The target was proteasome chaperone 3 from Zygosaccharomyces.

Target sequence: MYHKEFTVGFPEEVLPRAELELHSVHFNNKILLQVRCNGEMDATYEVLPRGLEPLQRPLAGFSVDDDEFSGDHMSDWQVICRLGDSNDAQLPVVCTQIGELYRRVIIPSNVDGLYQNDEIQSRGLVITMSSKMWKDNEKNFEKLIFVLGSIKQMYNS

Starting minibinder sequence: NSDEELLLFLLYLLGNLAIAQLSGDPKAFEKVAERIIKKLEEEKESEDTSDEQKEILDMMIEYVKSLQ

This is the structural model for those sequences.
């Protein structure tokens, strides 16, 4: 029903000669997101909102004051590896941050196609992404920042 | 083990800061940045944190301050 696409090159200092291709499709009950790097995707994660009383974990847990960025983002989302390396610790963090981006930024900013009623806010994500772009463990902070910014930009056009 | 845990911790914190910036709310950004600096300082004082890790944490604290 509703879809967006966005293609952009990574800055050379972040990931040389690399192209990020984003595609999203919105269904009533799910959002599908593809994150290709140089045409490749090899991991699939399901990102589901958790229940009423999430438990904060010490390593991932911090909170901003009340309703702004309250709570531990990892405790707000259940991340399930459907395809790929289930022992990977980085991609679940990336997926949680993408989920939080949708909850805090994308869905509130796009009322026509994304926000119909309160039930839409509980939609899960299915993220298929490149795992290879993260494996060299170089500049992964900059990679994450660029991916999050690019996803937001995809919805701004 | 411990170095990988530190990198995941930093990735998580910087992701939260990026989301706050993308929200377009400067007050949210400042609050998250201050919270992140406090978390980094707490981790630096942990008895499990090596001198090399403390250097990394100091660099990250200065980086976050430079974004404010």
């Amino acid at each position: 029903m509703y879809h967006k696409e966005f293609t952009v090159g990574f800055p050379e200092e972040v990931l040389p000669r690399a192209e990020l291709e984003l595609h999203s499709v919105h269904f009533n009950n799910k959002i599908l997101l593809q994150v290709r790097c140089n045409g490749e995707m090899d991991a699939t994660y399901e990102v589901l909102p958790r229940g009423l009383e999430p438990l904060q974990r010490p390593l991932a847990g911090f909170s901003v004051d009340d309703d702004e960025f309250s709570g531990d983002h990892m405790s707000d989302w259940q991340v399930i590896c459907r395809l790929g390396d289930s022992n990977d610790a980085q991609l679940p963090v990336v997926c949680t941050q993408i989920g939080e981006l949708y909850r805090r930024v994308i869905i509130p900013s796009n009322v026509d196609g994304l926000y119909q009623n309160d039930e839409i806010q509980s939609r899960g994500l299915v993220i298929t992404m490149s795992s290879k772009m993260w494996k060299d463990n170089e500049k992964n902070f900059e990679k994450l920042i660029f991916v999050l910014g690019s996803i937001k930009q995809m919805y701004n056009s | 083990n411990s170095d990988e845990e530190l990198l995941l911790f930093l990735l998580y914190l910087l992701g939260n800061l990026a989301i706050a910036q993308l929200s377009g709310d400067p007050k949210a950004f400042e609050k998250v940045a201050e919270r992140i600096i406090k978390k980094l300082e707490e981790e630096k004082e942990s008895e499990d944190t090596s001198d090399e890790q403390k250097e990394i944490l100091d660099m990250m604290i200065e980086y976050v301050k430079s974004l404010q």

All structures and binding effects described here are model predictions, not experimental findings.

## Design 1: K38R

The K38R variant's predicted affinity stayed about level with that of the starting design, which remained the incumbent (the best design so far). Position 38 sat on the binder's second helix, where neither lysine nor arginine kept a steady contact with the target. Binder L11 picked up packing against target Q90, with no evident benefit.

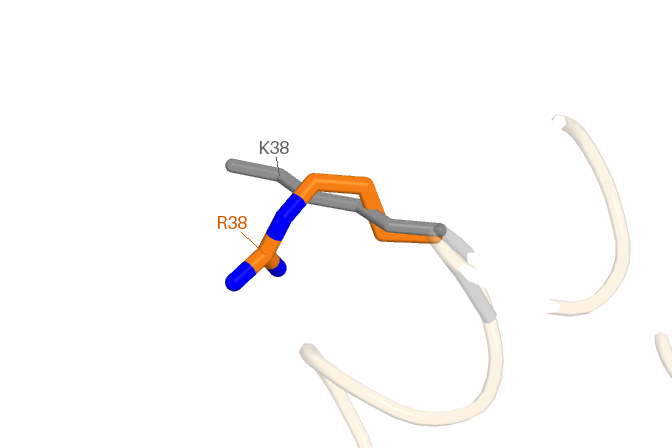
K38R, with the old side chain in gray and the new one in orange; target residues, blue in close-ups, are too distant to appear here. In every panel, a dashed line is a polar contact in that particular model; the text follows the consensus of the predictions, so the two can differ.

## Design 2: R35Y

Incorporating R35Y was predicted to leave affinity essentially unaltered. The arginine, also on helix 2, had no consistent partner on the target, and the tyrosine only grazed target G71. An aromatic ring usually needs to be buried to pay off, and this one probably found too little surface. The binder kept R35.

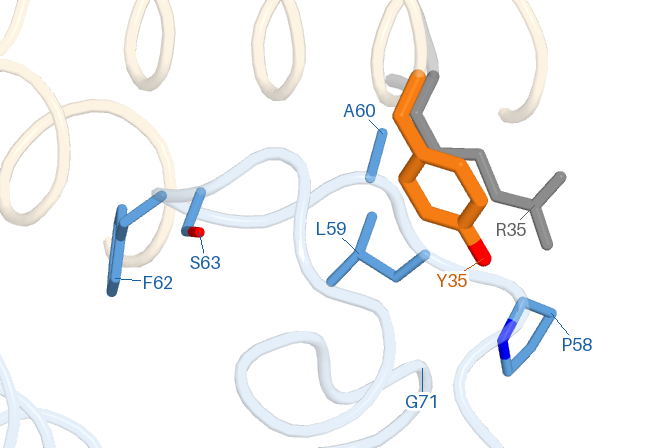
R35Y, shown with target P58, L59, A60, F62, S63 and G71.

## Design 3: K31R

All told, the K31R variant was modelled to bind much like the incumbent, and it was not adopted. The helix 2 lysine brushed target V64 and E68, whereas arginine made no lasting contact. The nearby glutamate might have offered a salt bridge, but no steady one formed.

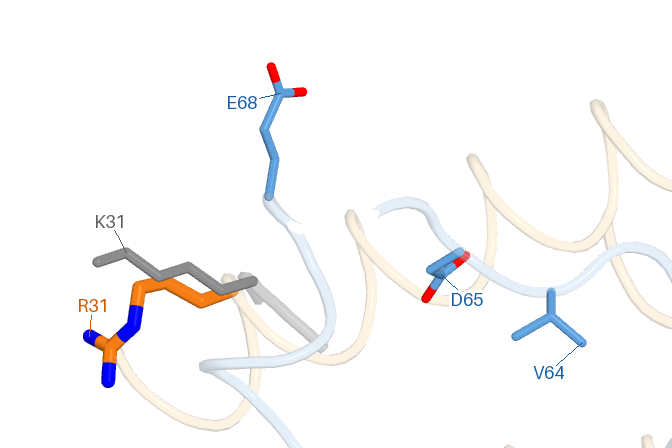
K31R, shown with target V64, D65 and E68.

## Design 4: K31I

K31I seemed binding-neutral in the prediction. Isoleucine traded the lysine's glancing contacts with target V64 and E68 for packing against target F69. That was a reasonable hydrophobic pairing, but with lysine, arginine and isoleucine faring alike, the position probably contributed little. K31 stayed.

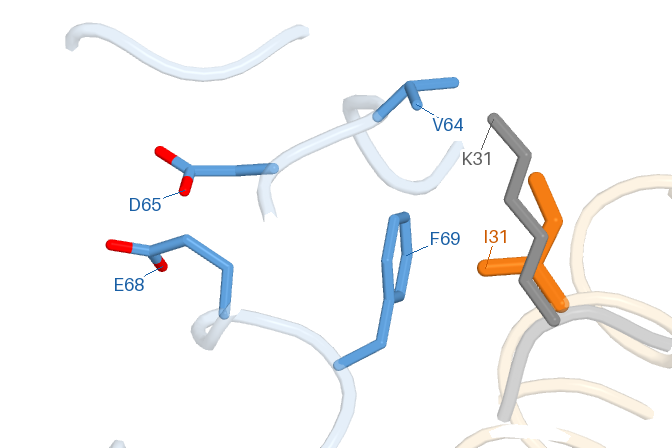
K31I, shown with target V64, D65, E68 and F69.

## Design 5: A20F

Swapping in A20F was expected to give an about equally good binder. On helix 1, the alanine rested against target F69. The much larger phenylalanine lay against target R104 instead, while binder L22 lost its packing on target L101. The gains and losses may have cancelled, and A20 was retained.

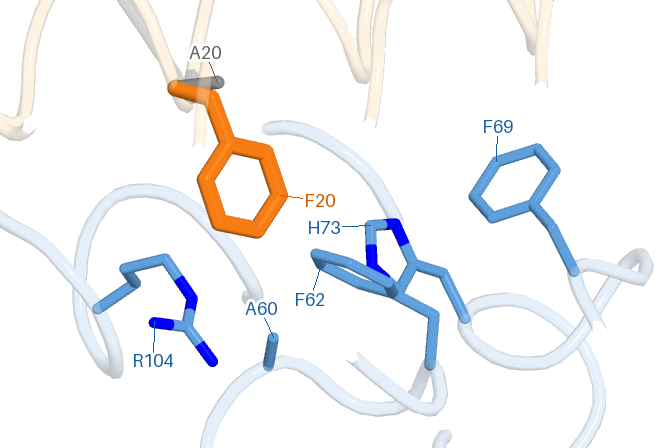
A20F, shown with target A60, F62, F69, H73 and R104.

## Design 6: Y12N

The Y12N variant's computed affinity stayed close to the incumbent's. The helix 1 tyrosine had packed against target H73, M74, V93 and Q97, hydrogen-bonded to the H73 backbone, and bonded to Q97 through its own backbone. Asparagine made only a hydrogen bond to Q97.

Elsewhere, binder L7 gained packing on target F141, and binder N16 switched from a side-chain to a backbone hydrogen bond with target Q97. These shifts may have compensated, or the ring mattered less than its contacts suggested. Y12 stayed.

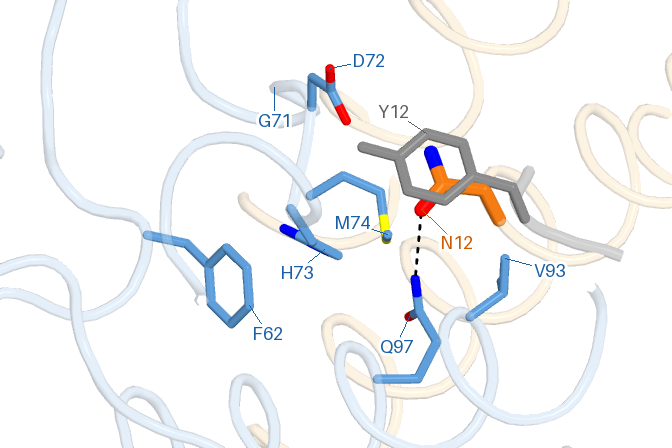
Y12N, shown with target residues including H73, M74, V93 and Q97.

## Design 7: M60E

Incorporating M60E made no appreciable difference to predicted affinity, so the incumbent stood. The methionine reached from helix 3 to target F141, while glutamate held no stable contact. Binder L10 and L11 also came away from F141, and binder I19 from target L101. A carboxylate is a poor partner for a hydrophobic patch, and the contacts did not explain why these losses were tolerated.

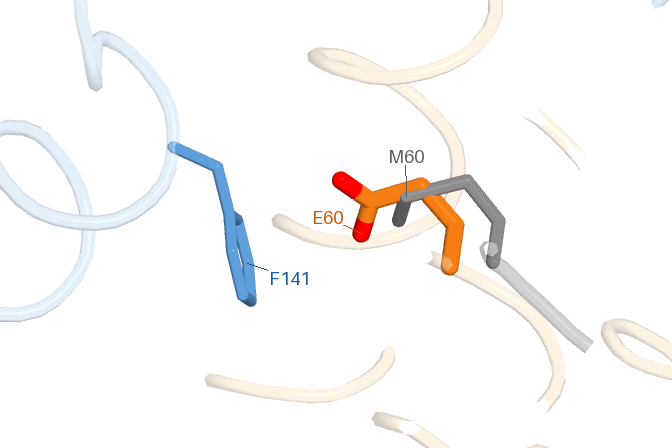
M60E, shown with target F141.

## Design 8: L22R

Overall, the L22R variant was predicted to bind far more weakly and was discarded. The helix 1 leucine had nestled among target L101, L148, G149 and K152. The arginine variant could not be placed reliably, so its contacts were unknown. A long, positively charged side chain probably suited neither the largely nonpolar site nor the lysine bordering it.

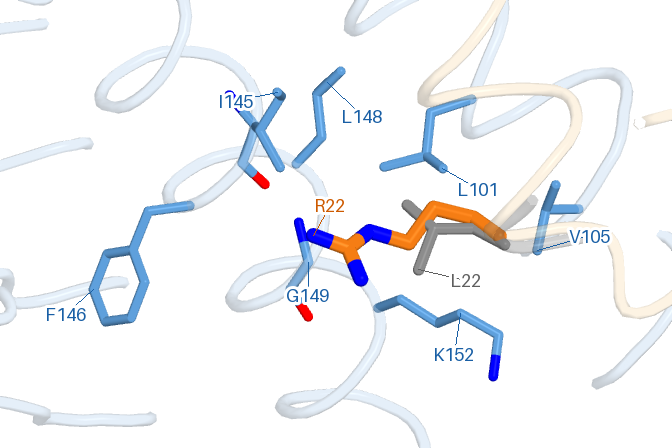
L22R laid onto the earlier design's pose, with target residues including L101, L148, G149 and K152.

## Design 9: L8H

L8H appeared to hurt modelled binding and was dropped. The leucine, early in helix 1, had packed against target A89 and Q90, but with histidine no dependable binding arrangement emerged. The polar ring may have been a poor replacement for an aliphatic side chain against the alanine methyl and the glutamine's carbon chain.

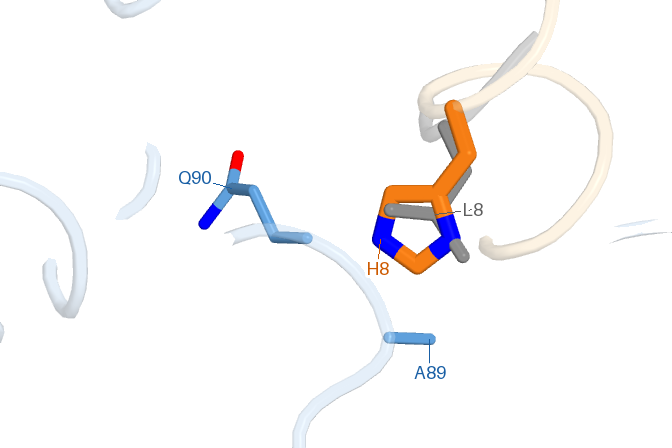
L8H, shown with target A89 and Q90.

## Design 10: L11I

Swapping in L11I left a weaker predicted binder, so L11 stayed. This helix 1 leucine had fitted among target V93, N140, F141 and L144, whereas the variant's position on the target was uncertain. Isoleucine is similar in size and hydrophobicity but branches closer to the backbone, which suggested that shape mattered here.

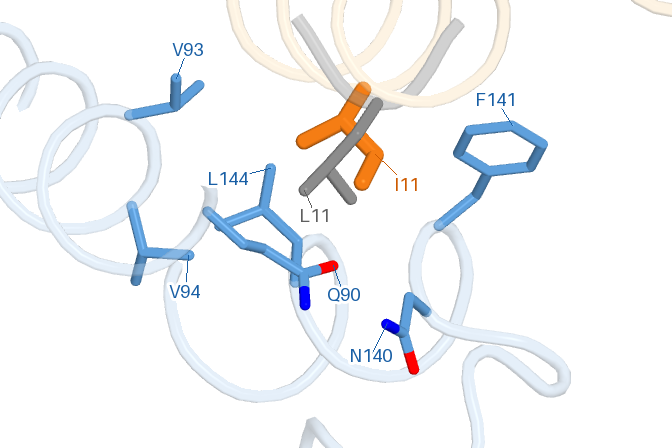
L11I, shown with target Q90, V93, V94, N140, F141 and L144.

## Design 11: L8E

The L8E variant's predicted affinity sank below the incumbent's, and L8 was again retained. No trustworthy complex was available to show what replaced leucine's packing on target A89 and Q90. With both histidine and glutamate losing ground, the simplest inference was that this spot preferred a nonpolar side chain.

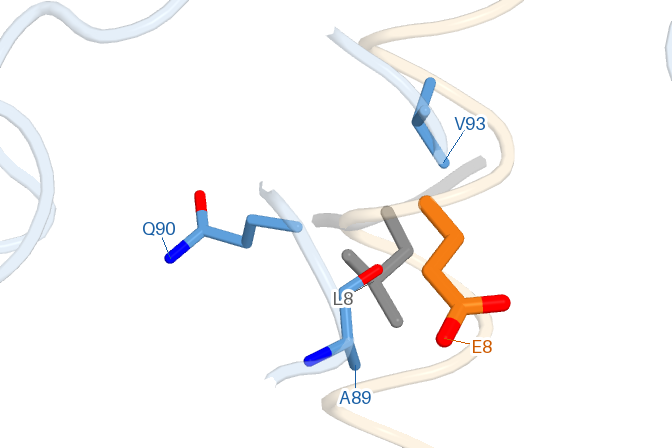
L8E, shown with target A89, Q90 and V93.

## Design 12: I36T

Incorporating I36T was not expected to change affinity much. Neither residue at this helix 2 position engaged the target consistently, which probably explained why a smaller, more polar side chain made so little difference. The substitution was not carried forward.

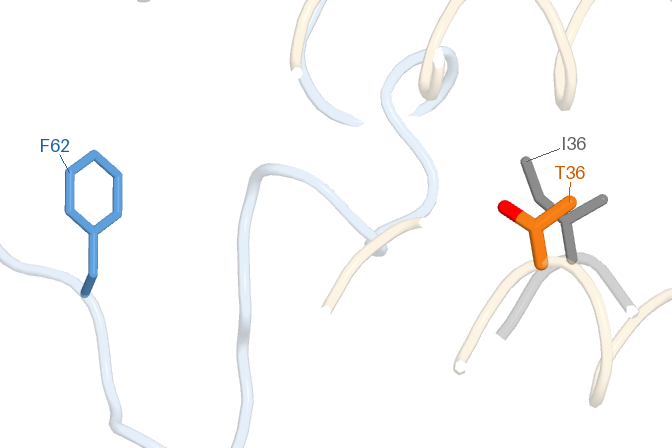
I36T, shown with target F62.

## Design 13: S23L

On balance, the S23L variant bound about as well as the incumbent in the model. Serine, late in helix 1, only skimmed target F69 and V105. Leucine packed against V105, and binder R35 gained a hydrogen bond to target S70. Both looked favorable, so the contacts left the flat outcome unexplained. S23 stayed.

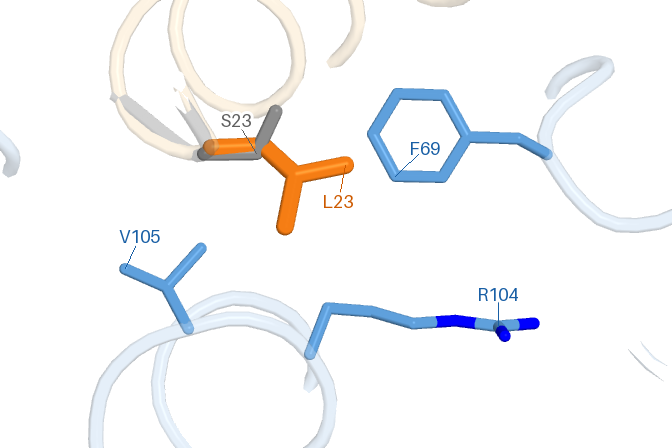
S23L, shown with target F69, R104 and V105.

## Design 14: N16S

N16S looked neutral for predicted binding and was not kept. The helix 1 asparagine had hydrogen-bonded to target H73 and Q97 and also leaned against H73. The shorter serine preserved only the bond to Q97, suggesting that this position's contact with the histidine was dispensable.

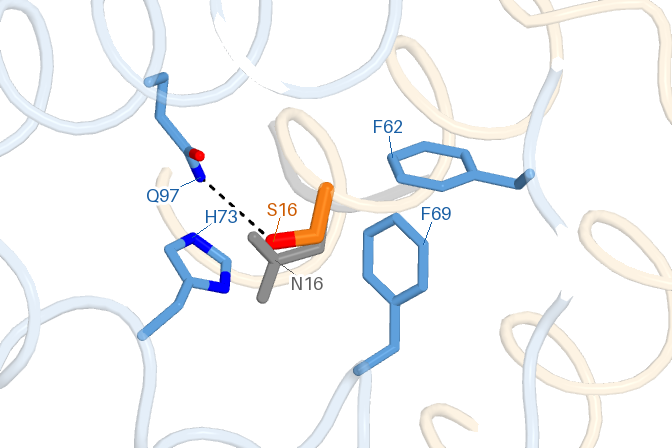
N16S, shown with target F62, F69, H73 and Q97.

## Design 15: L7H

Swapping in L7H produced a far stronger predicted binder, which became the incumbent. The leucine, early in helix 1, had made only marginal contact with target F141. Histidine packed against that ring and hydrogen-bonded to target Q90, while binder L11 gained packing on Q90.

Histidine's flat ring and polar nitrogens probably suited a spot between an aromatic residue and an amide. The same L11 contact had appeared with K38R without benefit, so the histidine's own interactions were the likelier cause.

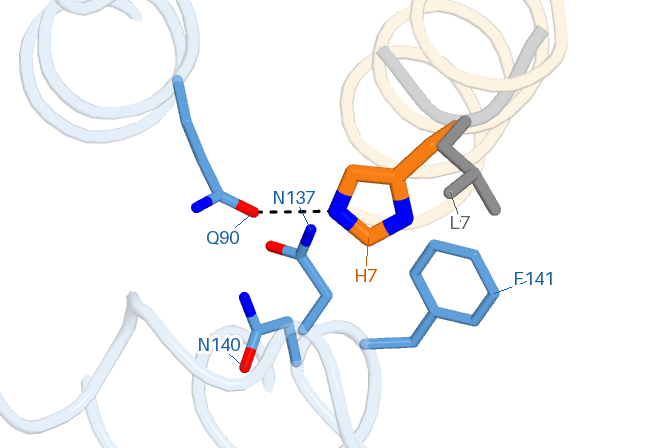
L7H, shown with target Q90, N137, N140 and F141.

## Design 16: L22F

With L22F added to the L7H incumbent, computed affinity fell. Phenylalanine touched the same target residues as leucine (L101, L148, G149 and K152), and binder I19 even gained packing on L148. The contacts alone did not account for the drop, though the bulkier, rigid ring may have fitted less comfortably. Taken with L22R, this suggested a site sensitive to size and shape, and L22 was retained.

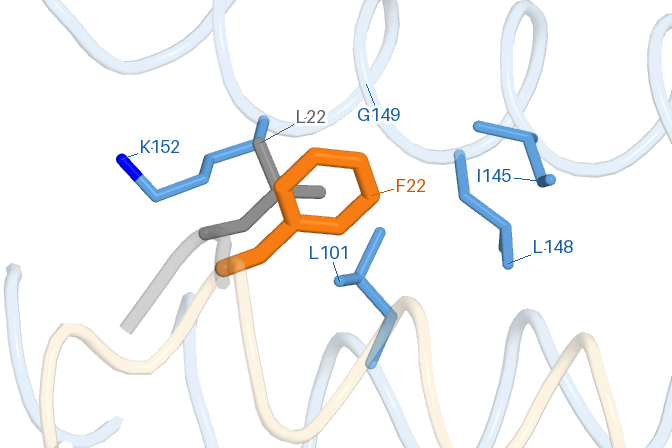
L22F, shown with target L101, I145, L148, G149 and K152.

## Design 17: L14V

Incorporating L14V into the L7H incumbent boosted predicted affinity, and the substitution was kept. The helix 1 leucine had packed against target F141, whereas valine met both F141 and I145. Binder Y12 meanwhile stopped packing on target H73. Although valine is generally less favorable in helices, its compact shape may have seated better on this hydrophobic patch.

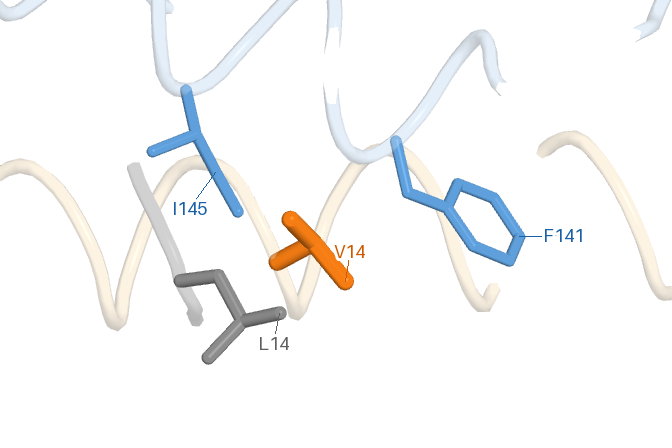
L14V, shown with target F141 and I145.

## The resulting binder

The best design overall carried L7H and L14V. It was predicted to bind far better than the start, and its interface was modelled with confidence.

Final sequence: NSDEELHLFLLYLVGNLAIAQLSGDPKAFEKVAERIIKKLEEEKESEDTSDEQKEILDMMIEYVKSLQ

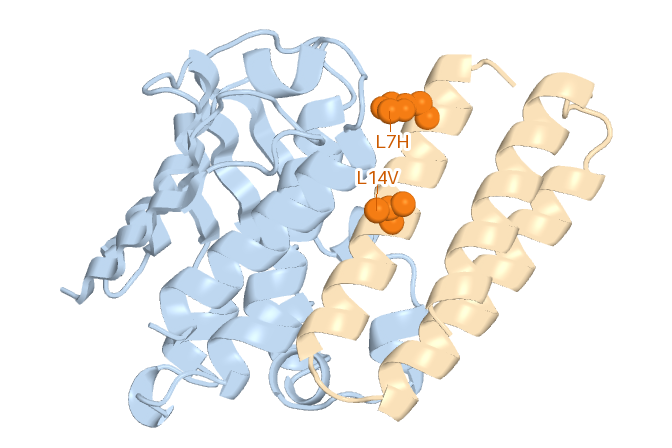
The final complex, with the target in pale blue, the binder in pale orange and the side chains changed by L7H and L14V as orange spheres.

## What the predictions favored

Binder helix 1 carried most of the interface. Its H7, L10, L11 and V14 gathered around target F141, joined by M60 from helix 3. Here the predictions favored histidine at position 7, able to pack on F141 while hydrogen-bonding to target Q90, and a compact hydrophobic valine at 14, which also reached target I145.

They also favored keeping leucine at binder position 8 against target A89 and Q90, at 11 against target Q90, V93, N140, F141 and L144, and at 22 against target L101, L148, G149 and K152. Binder I19 packed on target Q97, E100 and L101, but was never varied.

The region facing target F69 to M74 and Q97 seemed more forgiving. In the final model, binder Y12 hydrogen-bonded to target D72 and the backbones of G71 and H73, binder N16 to target Q97, and binder R35 to the target S70 backbone, while binder A20 and V32 lay against target F69. The substitutions tried at 12, 16, 20 and 23, and all those on helix 2, were roughly neutral, even when they added contacts.

The changes to avoid, going by these predictions, were polar or charged residues at binder position 8, β-branched isoleucine at 11, and larger side chains at 22, above all arginine.